User: Here is a carrier domain-containing protein from bacteria, the target: MTRDRIFNIIVQNTCVVIPELEGHSFVETDRLADLGANSMDRAEIVMMTLESLSLKIPLIELVSAKNIGKLADLLHEKHQST
And here is the starting antibody Fv: VH: QVQLVQSGAEVKKPGASVKVSCKASGYTFTDHWMHWVRQAPGQGLEWVGWISAKRGVTFYAQKFRGRVTMTRDTSISTAYMELSRLRSDDTAVYYCARFVNIGGYSFLDYWGRGTLVTVSS VL: QAVLTQPPSVSGAPGQRVTISCTGSSSNMGDDNDVHWYQQLPGTAPKLLIYGNNNRPSGVPDRFSGSKSGTSASLAITGLQAEDEADYYCQSSPSILLYLVFGGGTQLTVL

Modelled complex:
Amino acid sequence: MTRDRIFNIIVQNTCVVIPELEGHSFVETDRLADLGANSMDRAEIVMMTLESLSLKIPLIELVSAKNIGKLADLLHEKHQST
Amino acid sequence: QVQLVQSGAEVKKPGASVKVSCKASGYTFTDHWMHWVRQAPGQGLEWVGWISAKRGVTFYAQKFRGRVTMTRDTSISTAYMELSRLRSDDTAVYYCARFVNIGGYSFLDYWGRGTLVTVSS
Amino acid sequence: QAVLTQPPSVSGAPGQRVTISCTGSSSNMGDDNDVHWYQQLPGTAPKLLIYGNNNRPSGVPDRFSGSKSGTSASLAITGLQAEDEADYYCQSSPSILLYLVFGGGTQLTVL
């Protein structure tokens, strides 16, 4: 699965959790908190994405992904290792 | 007023499964997560996992992955926790608790009364 | 499994002040992690006492207060009353996935 496909999955799940963002032009540097996601929204988006990718990763490693582009990079790296 | 009404006490043999229910009232069930927390006799609180009532998204403590399943039925505002392959050290009171986000803080504001699950041969 | 450190027991006489400590690591109780406190009266479910380090929900007496500094948090109870005899738990949520880490609990005895 390509990195760009993972990015699109994150965007799709973000729009499921926050429907008001449908139509927003997502960029690599977007931060979910800046887009209006509270801590529960962010956890849901991340878990939905992990489920979509069938990924099980150590939870502490998600802390390093500060924007959706870095989250996509991290998840792509972990997905390639499975 | 917020209430979380849990199912009654259960006695199980090792290897069996148990399903505990938690019926919510006094708030919009789908606006909040439900956490499950257990307490063995004379012991502290141990986190089991959470479920998003709205979307059914779940996350479980590592210790319980593979044995716990959390579900909900939004039509009756009820959350469920099922624990399989029971063993004697699963004997505990199992609590449901409502998770909220207020002022940027996330915490448990209301708890059910608990369901005692006893596992003995 | 990570557990925040609390003293197993504390005691005080009626009218006195007691404190209950809660200590973690930078990974589970750092500057970005908030601490919440729960009271568990004998034979009952836990009840929210303090959230977000130092906030009292409606209905909690002002003799209960919380603070946090570094990786250590404290619950203070002034004007100690017999009904304060309970177990007290601290809790943090150190991950973006909001898993919960509880303290081991403190049994408060009112002498």
């Amino acid at each position: 699965m390509t990195r760009d496909r993972i990015f699109n999955i994150i965007v799709q799940n973000t729009c499921v959790v926050i429907p008001e963002l449908e139509g927003h032009s997502f960029v690599e540097t977007d931060r979910l908190a800046d887009l209006g996601a509270n801590s529960m929204d962010r956890a849901e988006i991340v878990m939905m994405t992990l489920e979509s990718l069938s990924l099980k990763i150590p939870l502490i490693e998600l802390v390093s992904a500060k924007n959706i582009g870095k989250l996509a990079d991290l998840l792509h790296e972990k997905h390639q290792s499975t | 007023q917020v209430q979380l009404v849990q199912s009654g006490a259960e006695v199980k043999k090792p290897g069996a499964s148990v399903k505990v229910s938690c019926k919510a009232s006094g708030y919009t069930f789908t606006d909040h997560w439900m956490h499950w927390v257990r307490q063995a006799p004379g012991q502290g609180l141990e986190w089991v996992g959470w479920i998003s009532a709205k979307r059914g998204v779940t996350f479980y403590a590592q210790k319980f992955r593979g044995r716990v399943t959390m579900t909900r039925d939004t039509s009756i505002s009820t959350a469920y926790m099922e624990l399989s392959r029971l063993r004697s050290d699963d004997t505990a009171v199992y609590y449901c608790a409502r998770f909220v986000n207020i002022g940027g803080y996330s915490f448990l504001d209301y708890w059910g009364r608990g369901t005692l699950v006893t596992v003995s041969s | 499994q990570a557990v925040l450190t609390q003293p197993p027991s504390v005691s005080g006489a009626p009218g006195q002040r007691v404190t209950i400590s809660c200590t973690g690591s930078s990974s589970n109780m750092g500057d970005d992690n908030d601490v919440h406190w729960y009271q568990q009266l004998p034979g009952t479910a836990p009840k929210l006492l303090i959230y977000g380090n130092n906030n009292r929900p409606s209905g909690v007496p002002d003799r209960f207060s919380g603070s946090k500094s570094g990786t250590s948090a404290s619950l203070a109870i002034t004007g100690l009353q017999a009904e304060d005899e309970a177990d007290y738990y601290c809790q943090s949520s150190p991950s973006i996935l909001l898993y919960l880490v509880f303290g081991g609990g403190t049994q408060l005895t009112v002498l």
How does the antibody sit?

Reply: It lies against a mostly helical surface. Binder residues take H: or L: for the heavy or light chain, target residues have no prefix, and numbering runs sequentially along each chain. H:W33, H:S52 and H:R55 make polar contacts with E44, while H:W50, H:V57, H:F59 and L:L97 gather around M47. CDR-H3 and L:L98 cover N38, S39 and M40. All structures and binding outcomes here are computer predictions, not measurements.

User: What happens with H:R55F and H:I102Y together?

Reply: Predicted affinity is higher, and this variant becomes the template. In CDR-H2, the arginine forms a salt bridge with E44 and hydrogen bonds to the backbone of V16 and V17. Phenylalanine trades these for packing against V16, V17, E44 and M48, which plausibly suits that largely nonpolar patch. H:102, in CDR-H3, has no stable target contact before or after. Since the changes come together, neither gets sole credit.

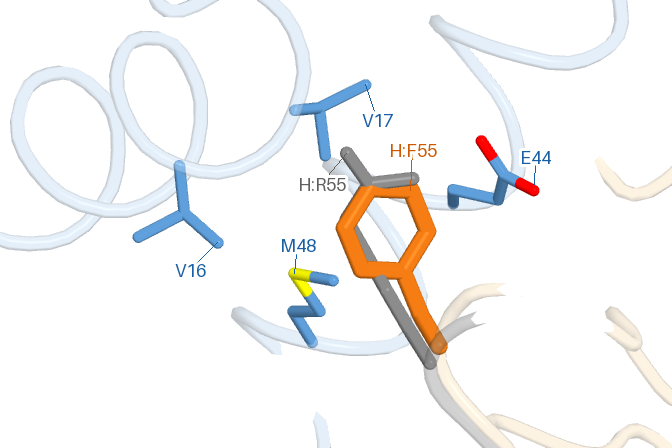
H:R55F is shown with the old side chain gray, the new one orange, and target residues V16, V17, E44 and M48 blue. Each close-up shows one of several predicted models, with close polar atoms joined by dashes; the text goes by what most predictions agree on, which may be fewer bonds.

User: How does H:F55S fare?

Reply: It comes out behind the template in the prediction. Serine hydrogen bonds to E44 but gives up the ring's contacts with V16, V17 and M48. Elsewhere, H:V57 gains M47 and L:L97 gains A43, while L:I96 loses R42. The gains apparently do not repay the lost nonpolar cover.

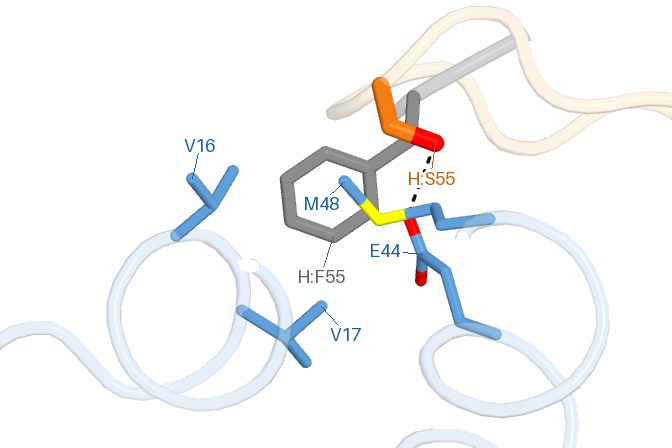
H:F55S is shown with V16, V17, E44 and M48.

User: And H:F55Y?

Reply: Predicted binding is greatly reduced. The variant cannot be placed reliably on the target, so its contacts are unknown. Tyrosine adds only a hydroxyl, which suggests that the patch around V16, V17 and M48 lacks room or a bonding partner for it.

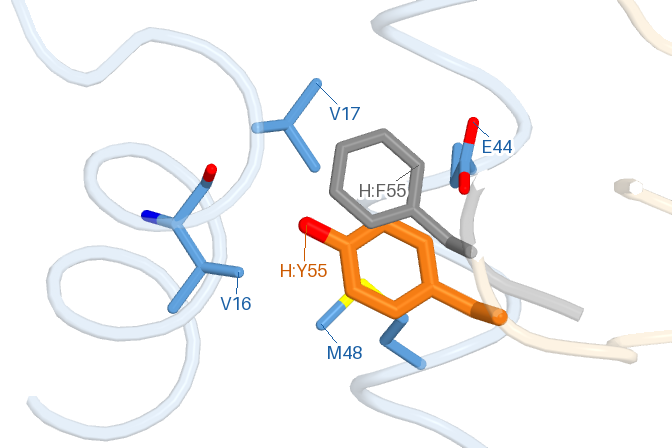
H:F55Y appears beside V16, V17, E44 and M48.

User: What about H:W33E with H:W50V?

Reply: The pair underperforms badly in silico, with no dependable binding position. In the template, H:W33 of CDR-H1 rests against M40, A43 and E44 and hydrogen bonds to E44, while H:W50 of CDR-H2 covers A43 and M47. Removing both broad rings and putting a negative charge near E44 could each contribute.

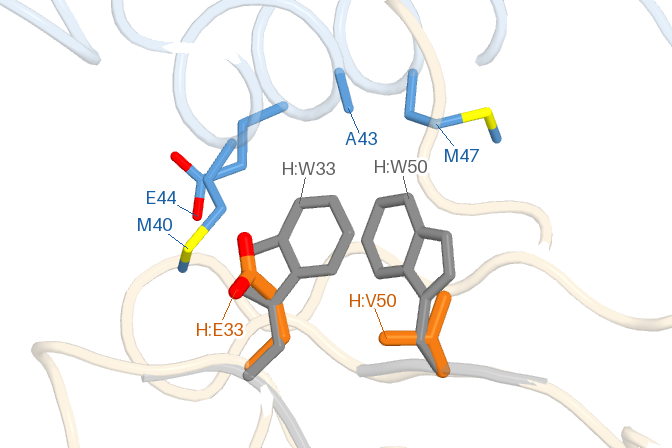
H:W33E and H:W50V are laid onto the template's pose near M40, A43, E44 and M47.

User: What does L:L97Y do?

Reply: It is predicted to be harmful. This CDR-L3 leucine touches V46 and M47 in the template. Tyrosine keeps V46 and reaches L59 and L62 but leaves M47, and neighbouring L:I96 loses R42 and L62. The larger ring may shift how the loop sits.

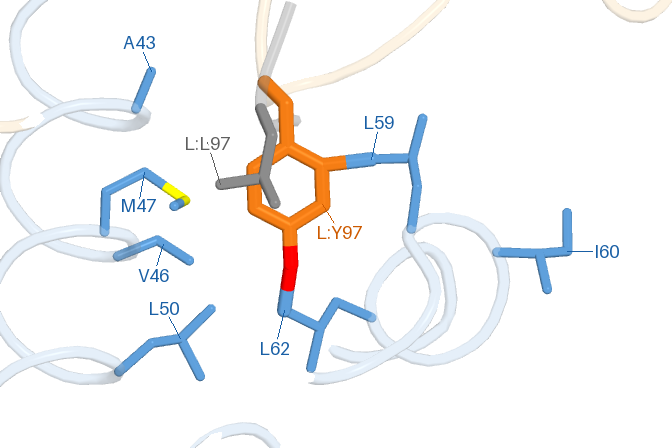
L:L97Y is drawn among target residues including V46, M47, L59 and L62.

User: And H:W33N?

Reply: Predicted affinity is much lower, and no reliable complex emerges. This change isolates H:W33, showing that replacing it is costly even with H:W50 intact. Asparagine can donate a hydrogen bond, but is probably too small to reach E44 while covering M40 and A43.

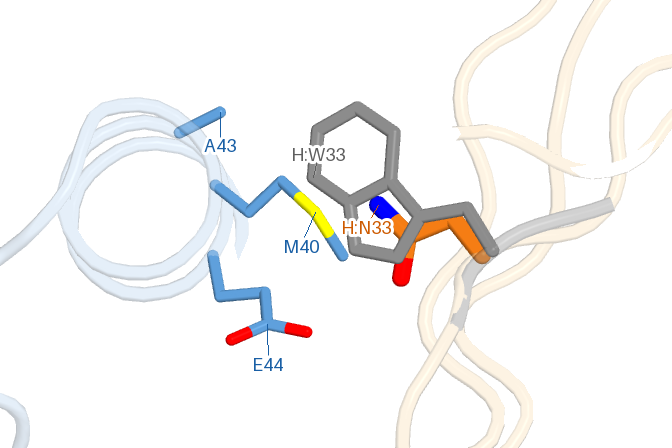
H:W33N is overlaid on the template's pose with M40, A43 and E44.

User: How about H:W33S plus H:N101H?

Reply: That variant falls far behind in the prediction, and its placement is uncertain. In the template, H:N101 of CDR-H3 touches N38 and M40 and hydrogen bonds to S39. Losing the tryptophan could explain the result alone, so the histidine's own effect stays unknown.

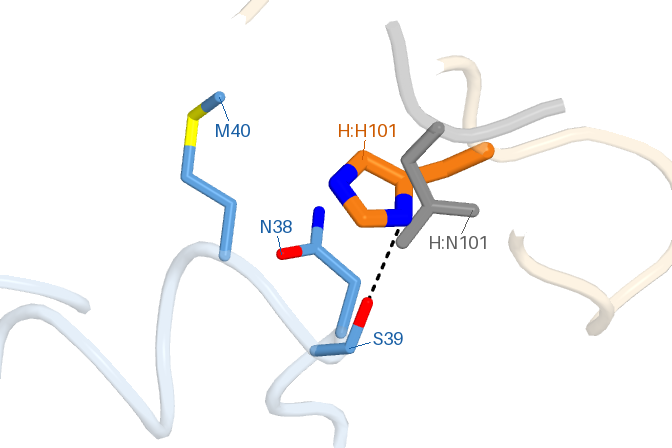
H:N101H is shown with N38, S39 and M40.

User: What comes of H:V57K?

Reply: It is predicted to be very harmful. The CDR-H2 valine nestles against E44 and M48, whereas the lysine variant finds no convincing fit. Although E44 offers an opposite charge, a long, charged side chain probably suits this spot less than a compact nonpolar one.

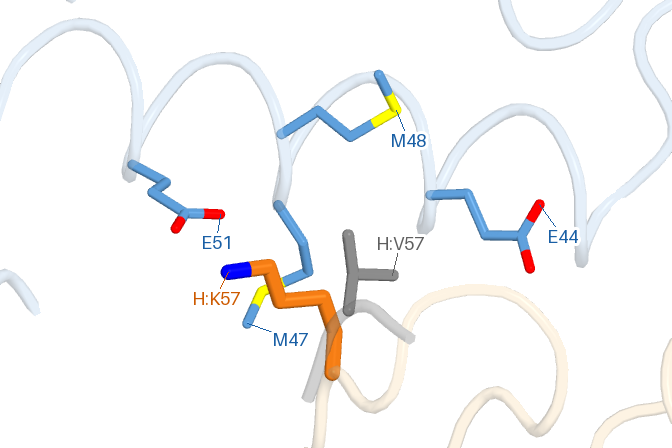
H:V57K appears with E44, M47, M48 and E51.

User: And H:S52R with L:L97W?

Reply: Predicted binding is sharply reduced, leaving no trustworthy structure to inspect. In the template, the small H:S52 of CDR-H2 hydrogen bonds to E44, and L:L97 lies against V46 and M47. Both replacements are much bulkier, so crowding is plausible, but either could be responsible.

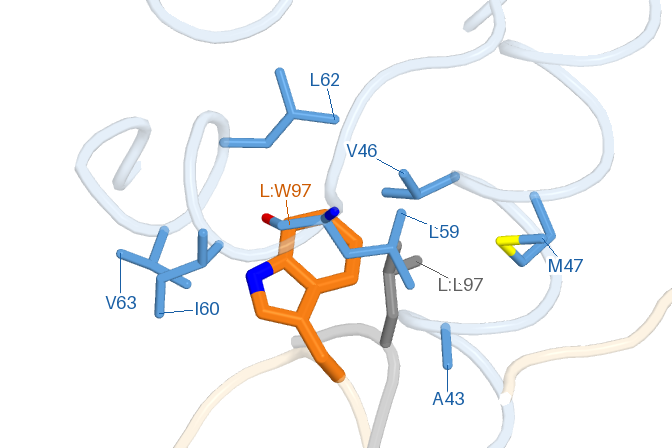
L:L97W is shown amid target residues including V46, M47, L59 and L62.

User: How does H:F55N compare?

Reply: It underperforms the template by a wide margin in silico. Like serine, asparagine exchanges the ring's packing for a hydrogen bond to E44. H:V57 also loses E44, and L:I96 loses R42. A polar contact again seems a poor substitute for covering V16, V17 and M48.

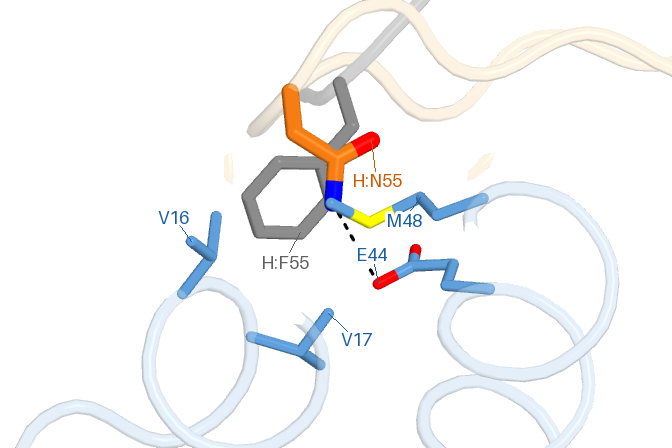
H:F55N is drawn beside V16, V17, E44 and M48.

User: What about H:V100T?

Reply: It comes out ahead in the prediction and joins H:R55F and H:I102Y in the template. Valine and threonine both only graze M40 from CDR-H3, so the contacts do not explain the gain. Threonine keeps the branched shape while replacing a methyl with a hydroxyl, which might suit the loop's surroundings.

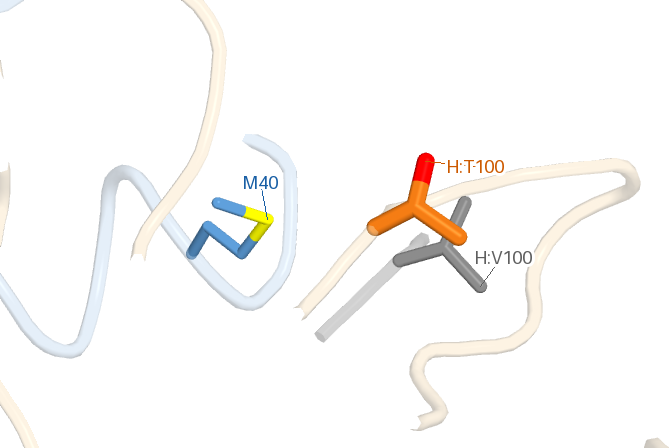
H:V100T is shown next to M40.

User: What happens with L:L97V?

Reply: Predicted affinity is far lower. In the current template, leucine spans V46, M47, L59 and L62, whereas valine contacts S39 instead. L:I96 loses R42 and L62, and H:N101 loses its hydrogen bond to S39. Valine is also nonpolar, so leucine's reach and shape seem to matter.

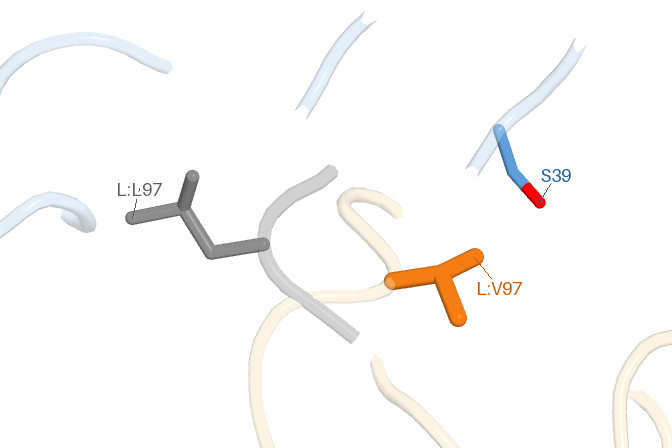
L:L97V appears near S39, with the old binder laid onto the new pose.

User: And H:F55R together with H:V57I?

Reply: Predicted binding is reduced. Arginine regains the E44 salt bridge and touches V17, but lacks the ring's contacts with V16 and M48. Isoleucine keeps the valine's E44 and M48 contacts and adds M47. This fits a preference for phenylalanine at H:55, though the isoleucine's effect is not isolated.

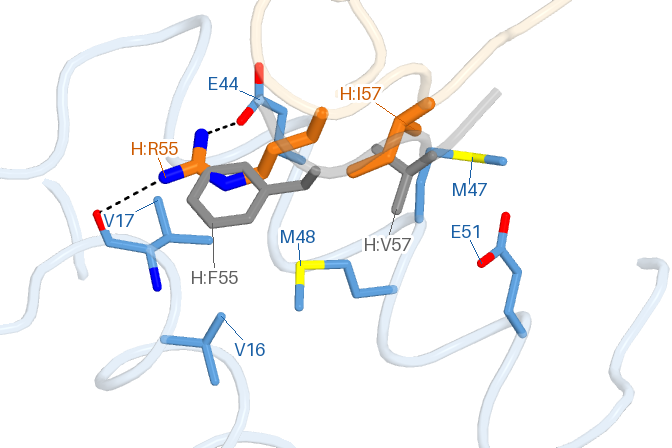
H:F55R and H:V57I are shown with V16, V17, E44, M47, M48 and E51.

User: What does L:Y99F do?

Reply: It is predicted to be harmless, with no clear gain, so the template keeps tyrosine. Either ring leans on L59 from CDR-L3, suggesting that the hydroxyl contributes little.

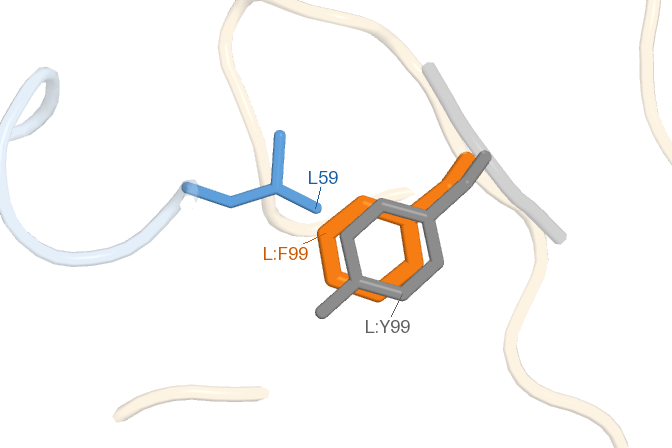
L:Y99F is drawn beside L59.

User: How does L:L98V fare?

Reply: It comes out far behind in the prediction. This CDR-L3 leucine sits against S39 and M40, while valine merely brushes S39 and A43. The shorter side chain probably cannot reach far enough to cover the methionine.

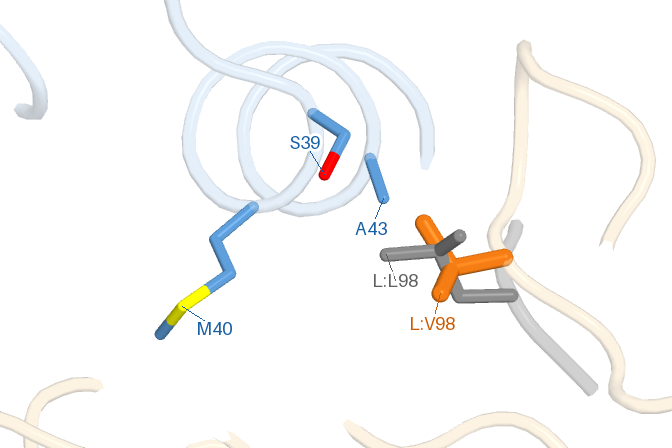
L:L98V appears with S39, M40 and A43.

User: What about H:L108I?

Reply: It outperforms the template in silico and is carried forward. Neither side chain holds a lasting target contact from this CDR-H3 position, and H:N101 even loses its hydrogen bond to S39. The contacts do not account for the gain, though different branching could alter how the loop is supported.

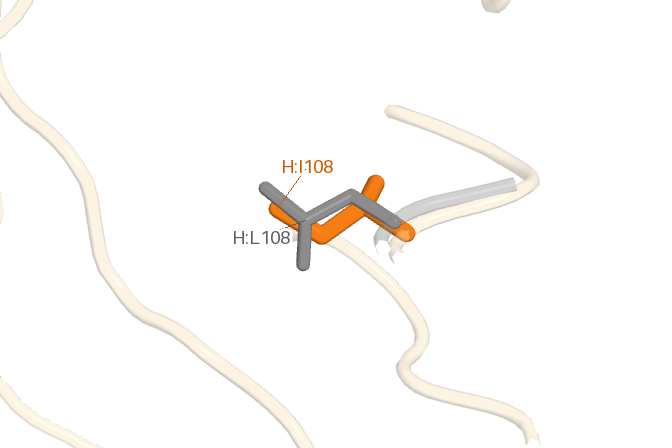
H:L108I is shown with no target residue close enough to draw.

User: Which design is best overall?

Reply: The one carrying H:R55F, H:V100T, H:I102Y and H:L108I. Its predicted affinity is much higher than the starting design's, and its interface is modelled with confidence.
Its sequences are: VH: QVQLVQSGAEVKKPGASVKVSCKASGYTFTDHWMHWVRQAPGQGLEWVGWISAKFGVTFYAQKFRGRVTMTRDTSISTAYMELSRLRSDDTAVYYCARFTNYGGYSFIDYWGRGTLVTVSS VL: QAVLTQPPSVSGAPGQRVTISCTGSSSNMGDDNDVHWYQQLPGTAPKLLIYGNNNRPSGVPDRFSGSKSGTSASLAITGLQAEDEADYYCQSSPSILLYLVFGGGTQLTVL

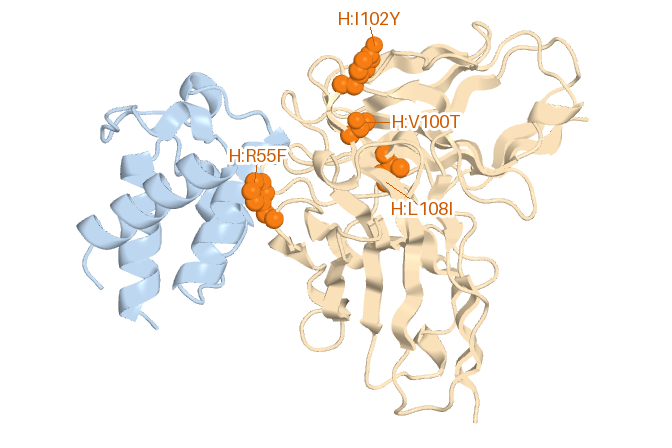
The whole final complex has the target in pale blue, the binder in pale orange, and side chains that differ from the start as orange spheres.

User: So what does this target want from a binder?

Reply: The predictions favor well-fitted nonpolar cover over its helices, with hydrogen bonds to E44 and S39. The clearest preferences are tryptophan at H:33 across M40, A43 and E44, phenylalanine at H:55 against V16, V17 and M48, leucine at L:97 among V46, M47, L59 and L62, and leucine at L:98 over S39 and M40. A compact nonpolar residue such as valine suits H:57.

The best design also keeps the aromatics H:W50 and H:F59 on M47 and H:F99 on M40, with H:S52 bonding to E44 and H:S106 to S39, although no variant tests these individually. L:99 accepts tyrosine or phenylalanine. Threonine at H:100 and isoleucine at H:108 improve predicted binding with little or no direct contact.

The predictions argue against small polar residues at H:33 or H:55, tyrosine at H:55 or L:97, lysine at H:57, and shortening L:L97 or L:L98 to valine.